Q: The target is a FeoA domain protein from unclassified Methanothrix.

Target sequence: MNSSGSVRGAGTPLALLPQGSEGIVKHVAADAVASGRLADIGLVPAARVRILISRPPGDLLVMVKQTRIALDREIAMKIIVKEDDAR

Starting nanobody, numbered sequentially along the chain: QVQLVESGGGSVQAGGSLRLSCAASGQTSSIYAMGWFRQAPGKEREGVAALNLISGRPYYADSVKGRFTVSLDNAKNTVYLQMNSLKPEDTALYYCAAALTVSSDPFSPAGYDYWGQGTQVTVSA

In silico complex, binder last:
């Protein structure tokens, strides 16, 4: 089955979400240091994140709790989200 | 654009202390983290300490943990590196760096966008 839409249990790396979309963090697939750096800015399970700018291969600009945060694509690939396309 | 100016380097005897300063100017509201790096002759540049400017969380290389302390003066946009119990192996050119983008490794030079010119620290046996 193609994973072009929502898939059960897998989630999508934040870096792969299109500009303008939102996601809810499922988990962070990173070591303790990187996970801690993301937690410091609010990127933890259940957090809502919106993609403001995403122009590969450049950095992502996201919104987390009213704060604009730039993420490199490598770390953004480690943030696994479920897309929030409901209402 | 950000400008970084280090100061406070010098020569001390082993066991001594120094405090380095890094004053940031320009678009400083964009800075996510500040880092201190050092490079000794014949060695690769290595991360020493870093500070998340949003949370205040510090990071230290194992070789300096317990001896060095990084801190921030928000009013002056200045980050300090207090270096205590200095050893000859701490001798290096010390650089301040600023990151605008969150990356996974606080000690990777590639994660830092702006760099100071460096300040020399020399520790005599």
């Amino acid at each position: 089955m193609n994973s072009s839409g929502s898939v059960r249990g897998a989630g999508t790396p934040l870096a792969l979400l299109p500009q303008g979309s939102e996601g809810i963090v499922k988990h962070v697939a990173a070591d303790a240091v990187a996970s801690g750096r993301l937690a410091d800015i609010g990127l933890v399970p259940a957090a809502r994140v919106r993609i403001l700018i995403s122009r590969p291969p450049g950095d992502l600009l996201v919104m987390v709790k009213q704060t604009r945060i730039a993420l490199d694509r490598e770390i953004a690939m480690k943030i696994i989200v479920k897309e929030d396309d409901a209402r | 654009q950000v400008q970084l100016v280090e100061s406070g380097g010098g020569s001390v005897q082993a066991g001594g202390s120094l405090r380095l300063s890094c004053a940031a100017s320009g678009q400083t509201s964009s800075i996510y983290a500040m880092g201190w790096f050092r490079q000794a002759p014949g060695k690769e540049r290595e991360g020493v300490a870093a500070l998340n400017l949003i949370s205040g969380r510090p990071y230290y290389a194992d070789s300096v943990k317990g001896r060095f302390t990084v801190s921030l003066d928000n009013a002056k946009n200045t980050v300090y590196l207090q270096m205590n119990s200095l050893k000859p192996e701490d001798t290096a050119l010390y650089y301040c760096a600023a990151a605008l983008t969150v990356s996974s490794d606080p000690f990777s030079p590639a994660g830092y966008d702006y760099w100071g010119q460096g300040t020399q620290v020399t520790v005599s046996a």

A: All structures and binding changes here are computed predictions, with no measurement to confirm them.

Q: After p.Thr101Val, does the binder attach to the target better than before?

A: No, it is predicted to attach less well, so the starting design remains the incumbent. Thr101, in the binder's CDR3 loop, hydrogen-bonds to target Asp59 and rests against Ala70, Leu71 and Asp72. Valine lacks the hydroxyl for that bond, which may matter, but the variant's pose is uncertain.

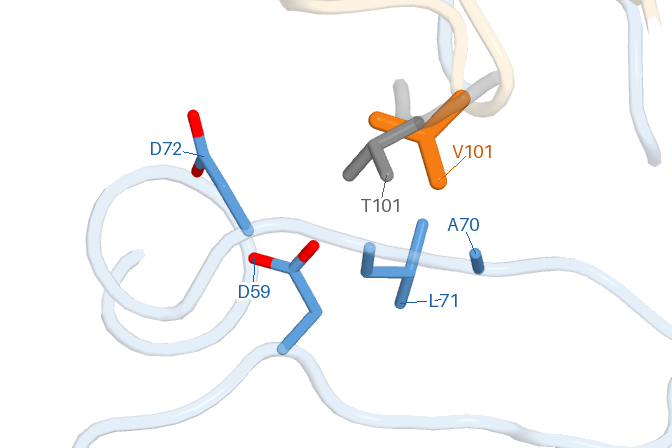
The p.Thr101Val variant is laid onto the earlier pose, with the old side chain gray, the new one orange, and target Asp59, Ala70, Leu71 and Asp72 blue. The close-ups each come from a single predicted structure, whose polar contacts are dashed; the description keeps to bonds found in a majority of the models.

Q: Does the p.Ala99Glu variant enhance binding?

A: Yes, it greatly enhances predicted binding and becomes the incumbent. Ala99 in CDR3 has no steady contact, whereas glutamate forms a salt bridge with target Arg37, the likely source of the gain. Binder Tyr32 also gains a hydrogen bond to that arginine's backbone, although binder Arg57 and Tyr59 lose some packing.

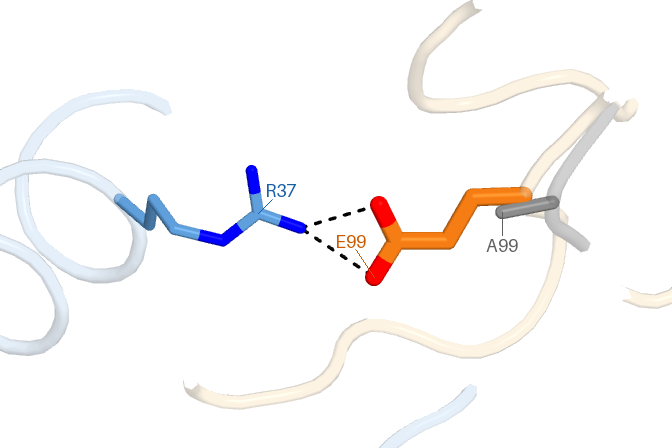
The p.Ala99Glu substitution is shown with target Arg37.

Q: With Glu99 in place, how does p.Thr101Val change binding?

A: It boosts predicted binding and is carried forward. Valine gives up the hydrogen bond but still nestles against target Asp59, Ala70, Leu71 and Asp72, while binder Tyr59 gains contact with target Val33. Perhaps the Glu99 salt bridge anchors the loop enough to make the hydroxyl dispensable. The same substitution can have opposite effects in different backgrounds.

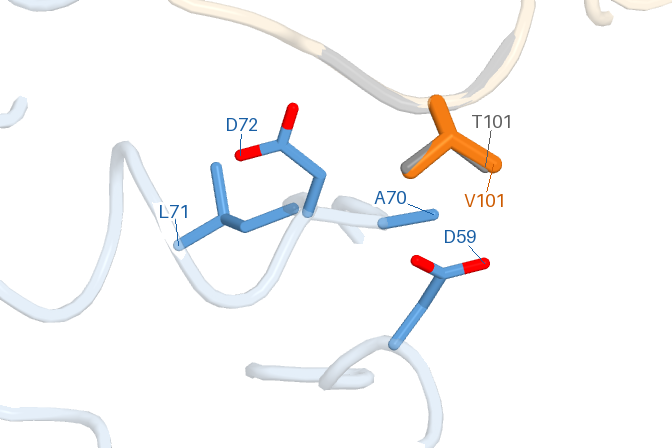
The p.Thr101Val substitution is shown with target Asp59, Ala70, Leu71 and Asp72.

Q: Is p.Ala33Met better, worse or the same as the incumbent?

A: Far worse, by prediction. Ala33 in CDR1 makes no steady target contact, and the methionine variant cannot be placed reliably. The larger side chain might crowd the binder's own loops, but the contacts offer no explanation.

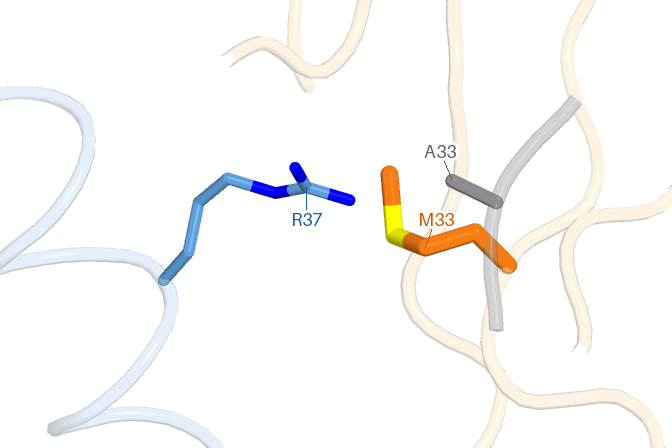
The p.Ala33Met substitution is shown with target Arg37.

Q: Does p.Val102Leu render the binder less effective?

A: No, it is predicted to be about equally effective, so the incumbent stays. Val102 in CDR3 lies against target Ile41 and Leu71. Leucine keeps Leu71 and exchanges Ile41 for Arg37, Leu38 and Ile75, apparently an even trade. Both form backbone hydrogen bonds with the backbone of target Ala70 and Asp72.

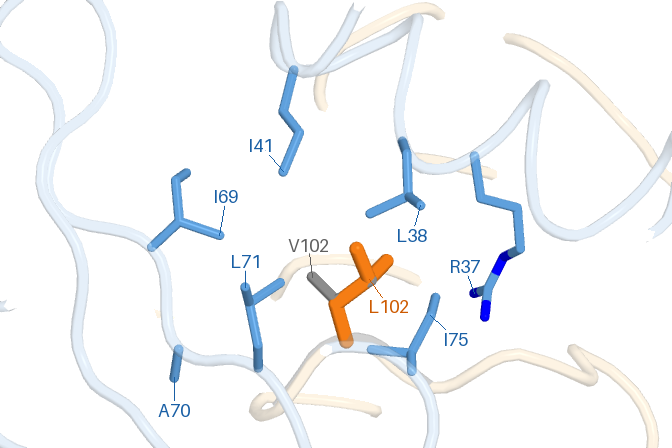
The p.Val102Leu substitution is shown among target residues including Arg37, Leu38, Ile41, Leu71 and Ile75.

Q: After p.Val101Asn, does the binder attach better?

A: No, it is expected to attach far less well. Valine's fit against target Asp59 and Ala70 through Asp72 gives way to an uncertain pose. Asparagine lacks the beta-branched shape shared by valine and threonine, which may help hold the neighboring backbone in position.

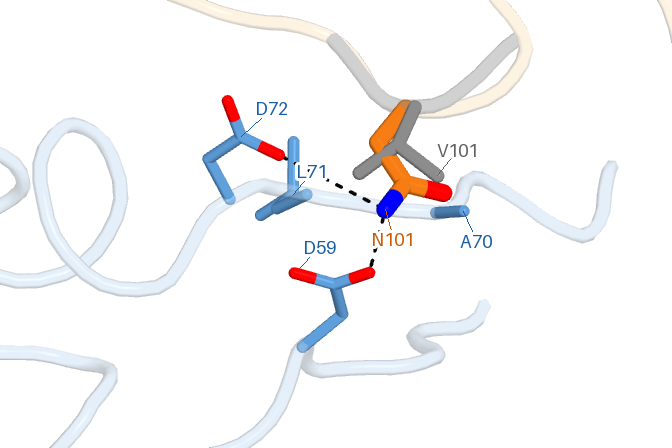
The p.Val101Asn substitution is shown with target Asp59, Ala70, Leu71 and Asp72.

Q: Does p.Ser55Asn/p.Ser103Glu enhance binding?

A: No, it sharply reduces predicted binding. In the incumbent, Ser55 in CDR2 hydrogen-bonds to target Asp40, and the backbone of Ser103 in CDR3 bonds to target Arg37. The variant has no dependable pose. Either larger side chain might disturb these bonds, and their effects cannot be separated.

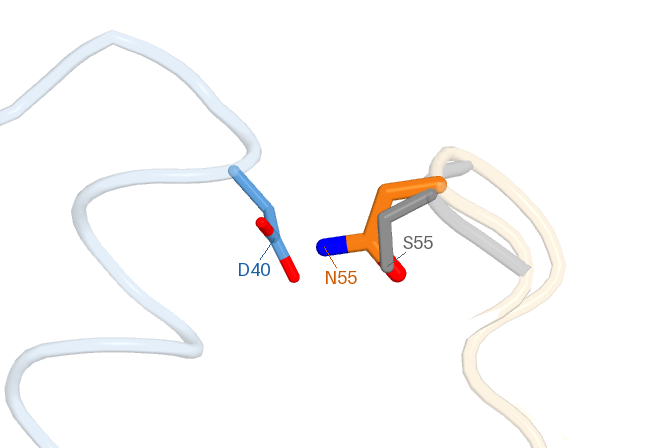
The p.Ser55Asn substitution is laid onto the earlier pose beside target Asp40.

Q: How does p.Val101Met change binding?

A: It severely erodes predicted binding and leaves the pose unresolved. Methionine is hydrophobic like valine, but long and flexible. The target surface around Asp59 and Leu71 seems to need a compact shape, which hydrophobicity alone cannot replace.

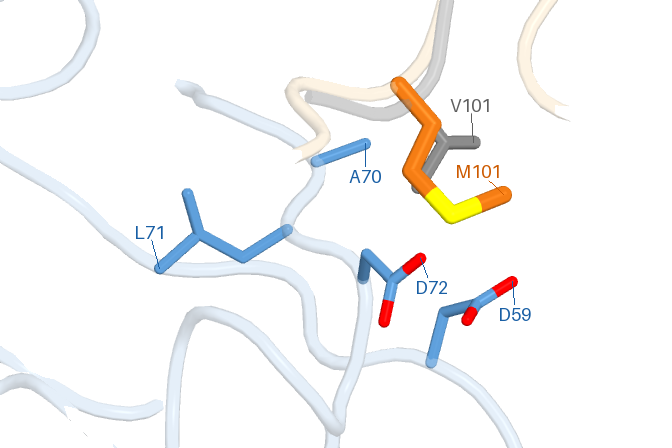
The p.Val101Met substitution is shown with target Asp59, Ala70, Leu71 and Asp72.

Q: Is p.Arg57Asn better, worse or the same as the incumbent?

A: Worse, as modelled. Arg57 in CDR2 forms a salt bridge with target Asp40. Asparagine touches and hydrogen-bonds to that aspartate, and binder Tyr59 adds a hydrogen bond to it too. These neutral partners apparently do not make up for the lost charge pairing.

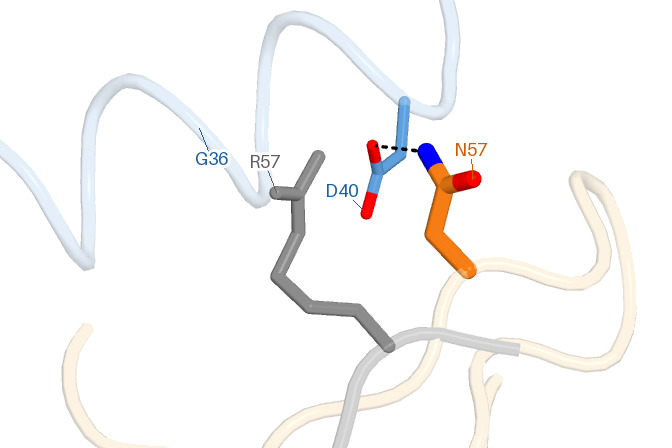
The p.Arg57Asn substitution is shown with target Gly36 and Asp40.

Q: Does p.Val102Leu/p.Asp113Gln render the binder less effective?

A: No, it is predicted to be more effective, and both substitutions join the incumbent. Leu102 keeps valine's backbone bonds and its contacts with target Ile41 and Leu71, adding Arg37 and Ile75. Position 113 in CDR3 has no steady target contact before or after. Since leucine alone changes little, Gln113 appears to contribute, by itself or together with leucine, though no direct contact explains how.

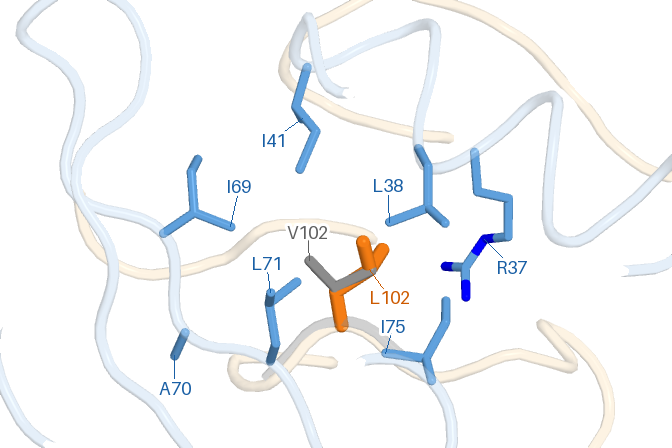
The p.Val102Leu substitution is shown among target residues including Arg37, Ile41, Leu71 and Ile75.

Q: After p.Val101Asp/p.Ser104Tyr, does the binder attach better?

A: No, it is computed to attach far less well, with no trustworthy pose. Aspartate would put a negative charge where valine meets target Asp59 and Asp72. Tyrosine adds bulk where Ser104 in CDR3 only grazes the target, around Ala34 and Ile75. Either or both could be responsible.

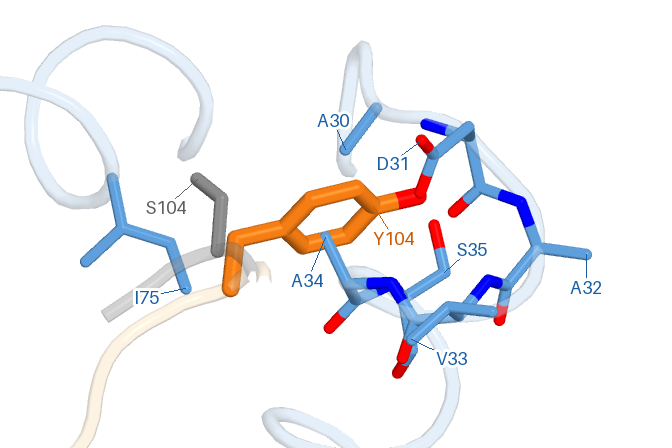
The p.Ser104Tyr substitution is laid onto the earlier pose near target Ala30 through Ser35 and Ile75.

Q: Does p.Leu102Gly enhance binding?

A: No, it greatly reduces predicted binding, and the pose becomes uncertain. Glycine removes the side chain that sits among target Arg37, Ile41, Leu71 and Ile75. Its flexibility may also loosen the backbone pairing with target Ala70 and Asp72.

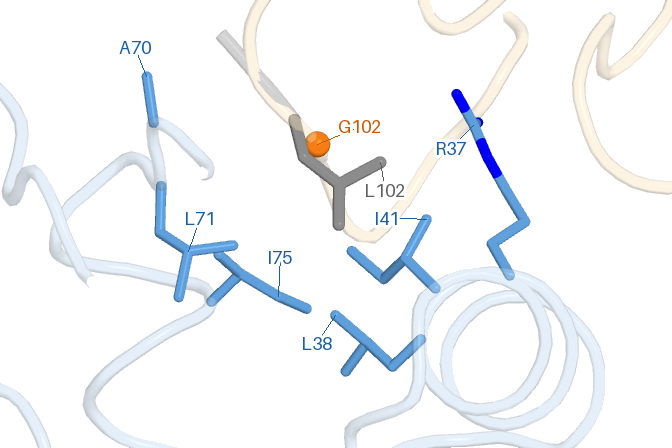
The p.Leu102Gly substitution is shown with target Arg37, Leu38, Ile41, Ala70, Leu71 and Ile75.

Q: How does p.Ser103Gly/p.Ser104Ile change binding?

A: It erodes predicted binding. Gly103 retains the backbone bond to target Arg37, and Ile104 presses against target Ala34, Glu74, Ile75 and Lys78, which serine only brushes. However, binder Tyr32 leaves target Arg37 and Ile41 for Ile69 and the backbone of Ala70. That rearrangement may outweigh the added packing, but neither substitution can be singled out.

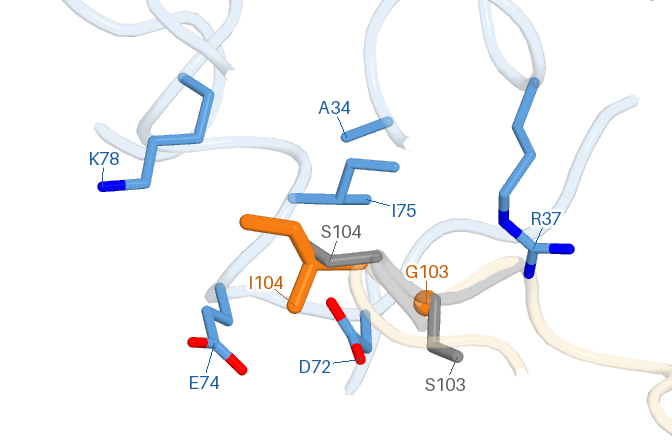
The p.Ser103Gly/p.Ser104Ile substitutions are shown with target Ala34, Arg37, Asp72, Glu74, Ile75 and Lys78.

Q: Is p.Arg57Thr/p.Ser104Ile better, worse or the same as the incumbent?

A: Worse, by prediction. Ile104 makes the same new contacts, but Thr57 has no steady hold on the target, so the salt bridge to Asp40 disappears. Binder Ser55 also loses packing there, and binder Tyr32 again leaves target Arg37 to bond with Ala70. The lost bridge is a plausible cause, though isoleucine may share the blame.

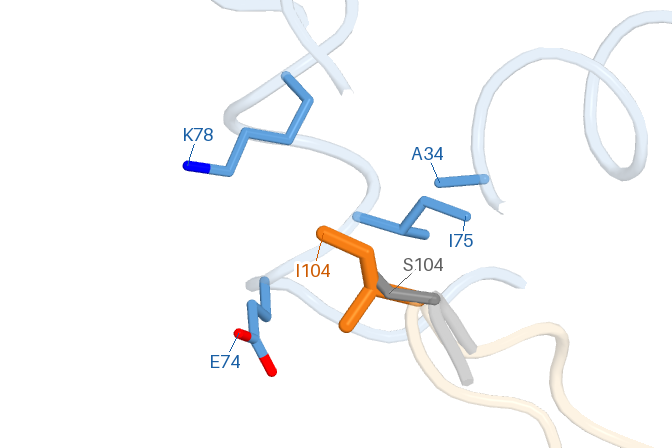
The p.Ser104Ile substitution is shown with target Ala34, Glu74, Ile75 and Lys78.

Q: Does p.Val101Arg render the binder less effective?

A: Yes, it is predicted to be far less effective. Arginine gains a salt bridge with target Asp59 but loses valine's contact with Leu71, while binder Tyr32 and Tyr59 let go of target Arg37. Accommodating such a long side chain seems to cost more than the charge pair returns.

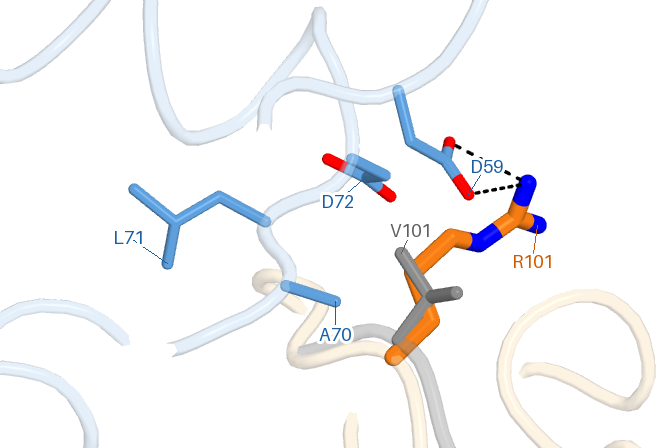
The p.Val101Arg substitution is shown with target Asp59, Ala70, Leu71 and Asp72.

Q: After p.Ser104Asp, does the binder attach better?

A: No, it is expected to attach far less well. Where serine skims the target, aspartate finds no steady contact. The pose shifts, and binder Tyr32 loses target Arg37 and Ile41. Repulsion from target Asp72 and Glu74, both near the original serine, is a plausible reason.

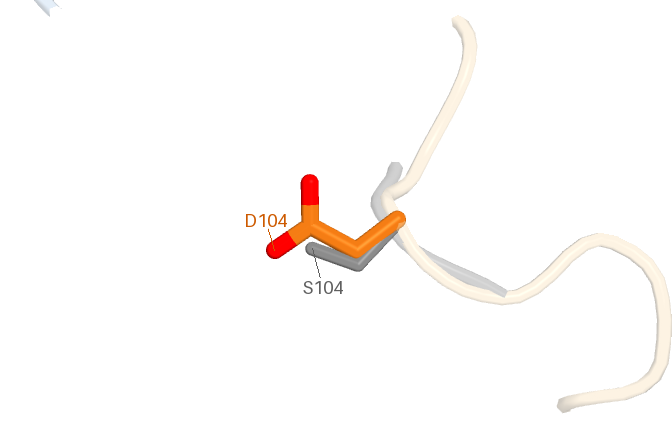
The p.Ser104Asp substitution is shown with the old binder laid onto the new pose and no target residue close enough to draw.

Q: Does p.Pro106Gly enhance binding?

A: No, it strongly reduces predicted binding. Pro106 in CDR3 leans on target Val33 and Arg37, whereas glycine hardly reaches Arg37. Binder Tyr32 also loses target Arg37 and Ile41. The proline ring probably supplies both a contact surface and loop stiffness.

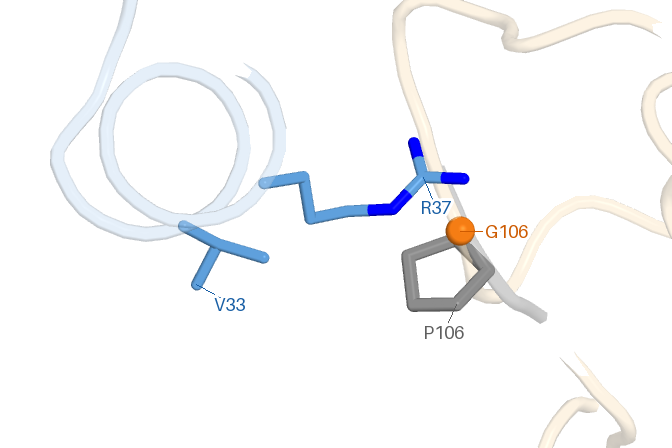
The p.Pro106Gly substitution is shown with target Val33 and Arg37.

Q: Which design is best overall?

A: The incumbent carrying p.Ala99Glu/p.Thr101Val/p.Val102Leu/p.Asp113Gln. It is predicted to bind far better than the starting design, with a confidently modelled interface.

Its sequence: QVQLVESGGGSVQAGGSLRLSCAASGQTSSIYAMGWFRQAPGKEREGVAALNLISGRPYYADSVKGRFTVSLDNAKNTVYLQMNSLKPEDTALYYCAAELVLSSDPFSPAGYQYWGQGTQVTVSA

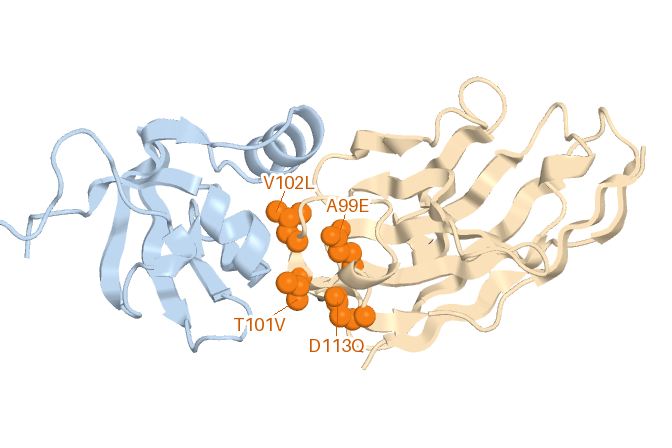
The whole final complex is shown with the target pale blue, the binder pale orange, and side chains that differ from the start as orange spheres.

Q: What does this target want from a binder?

A: The predictions favor a binder that surrounds the helix bearing target Arg37 and Asp40. Binder Glu99 pairs with the arginine's charge, supported by Tyr32, Tyr59, Pro106 and the backbone of Ser103. Binder Arg57 supplies a positive partner for the aspartate, alongside a hydrogen bond from Ser55.

Around the target strand holding Ala70 and Leu71, they favor a compact, beta-branched residue at binder position 101, preferably valine once Glu99 is present. Position 102 needs a hydrophobic side chain, valine or leucine, with its backbone paired to the target's. Leucine comes out ahead only together with Gln113.

The predictions argue against long side chains or asparagine at binder position 101, glycine at 102 or 106, methionine at 33, negative charge at 104, and loss of the positive charge at 57. They also disfavor new contacts that come at the price of binder Tyr32's hold on target Arg37.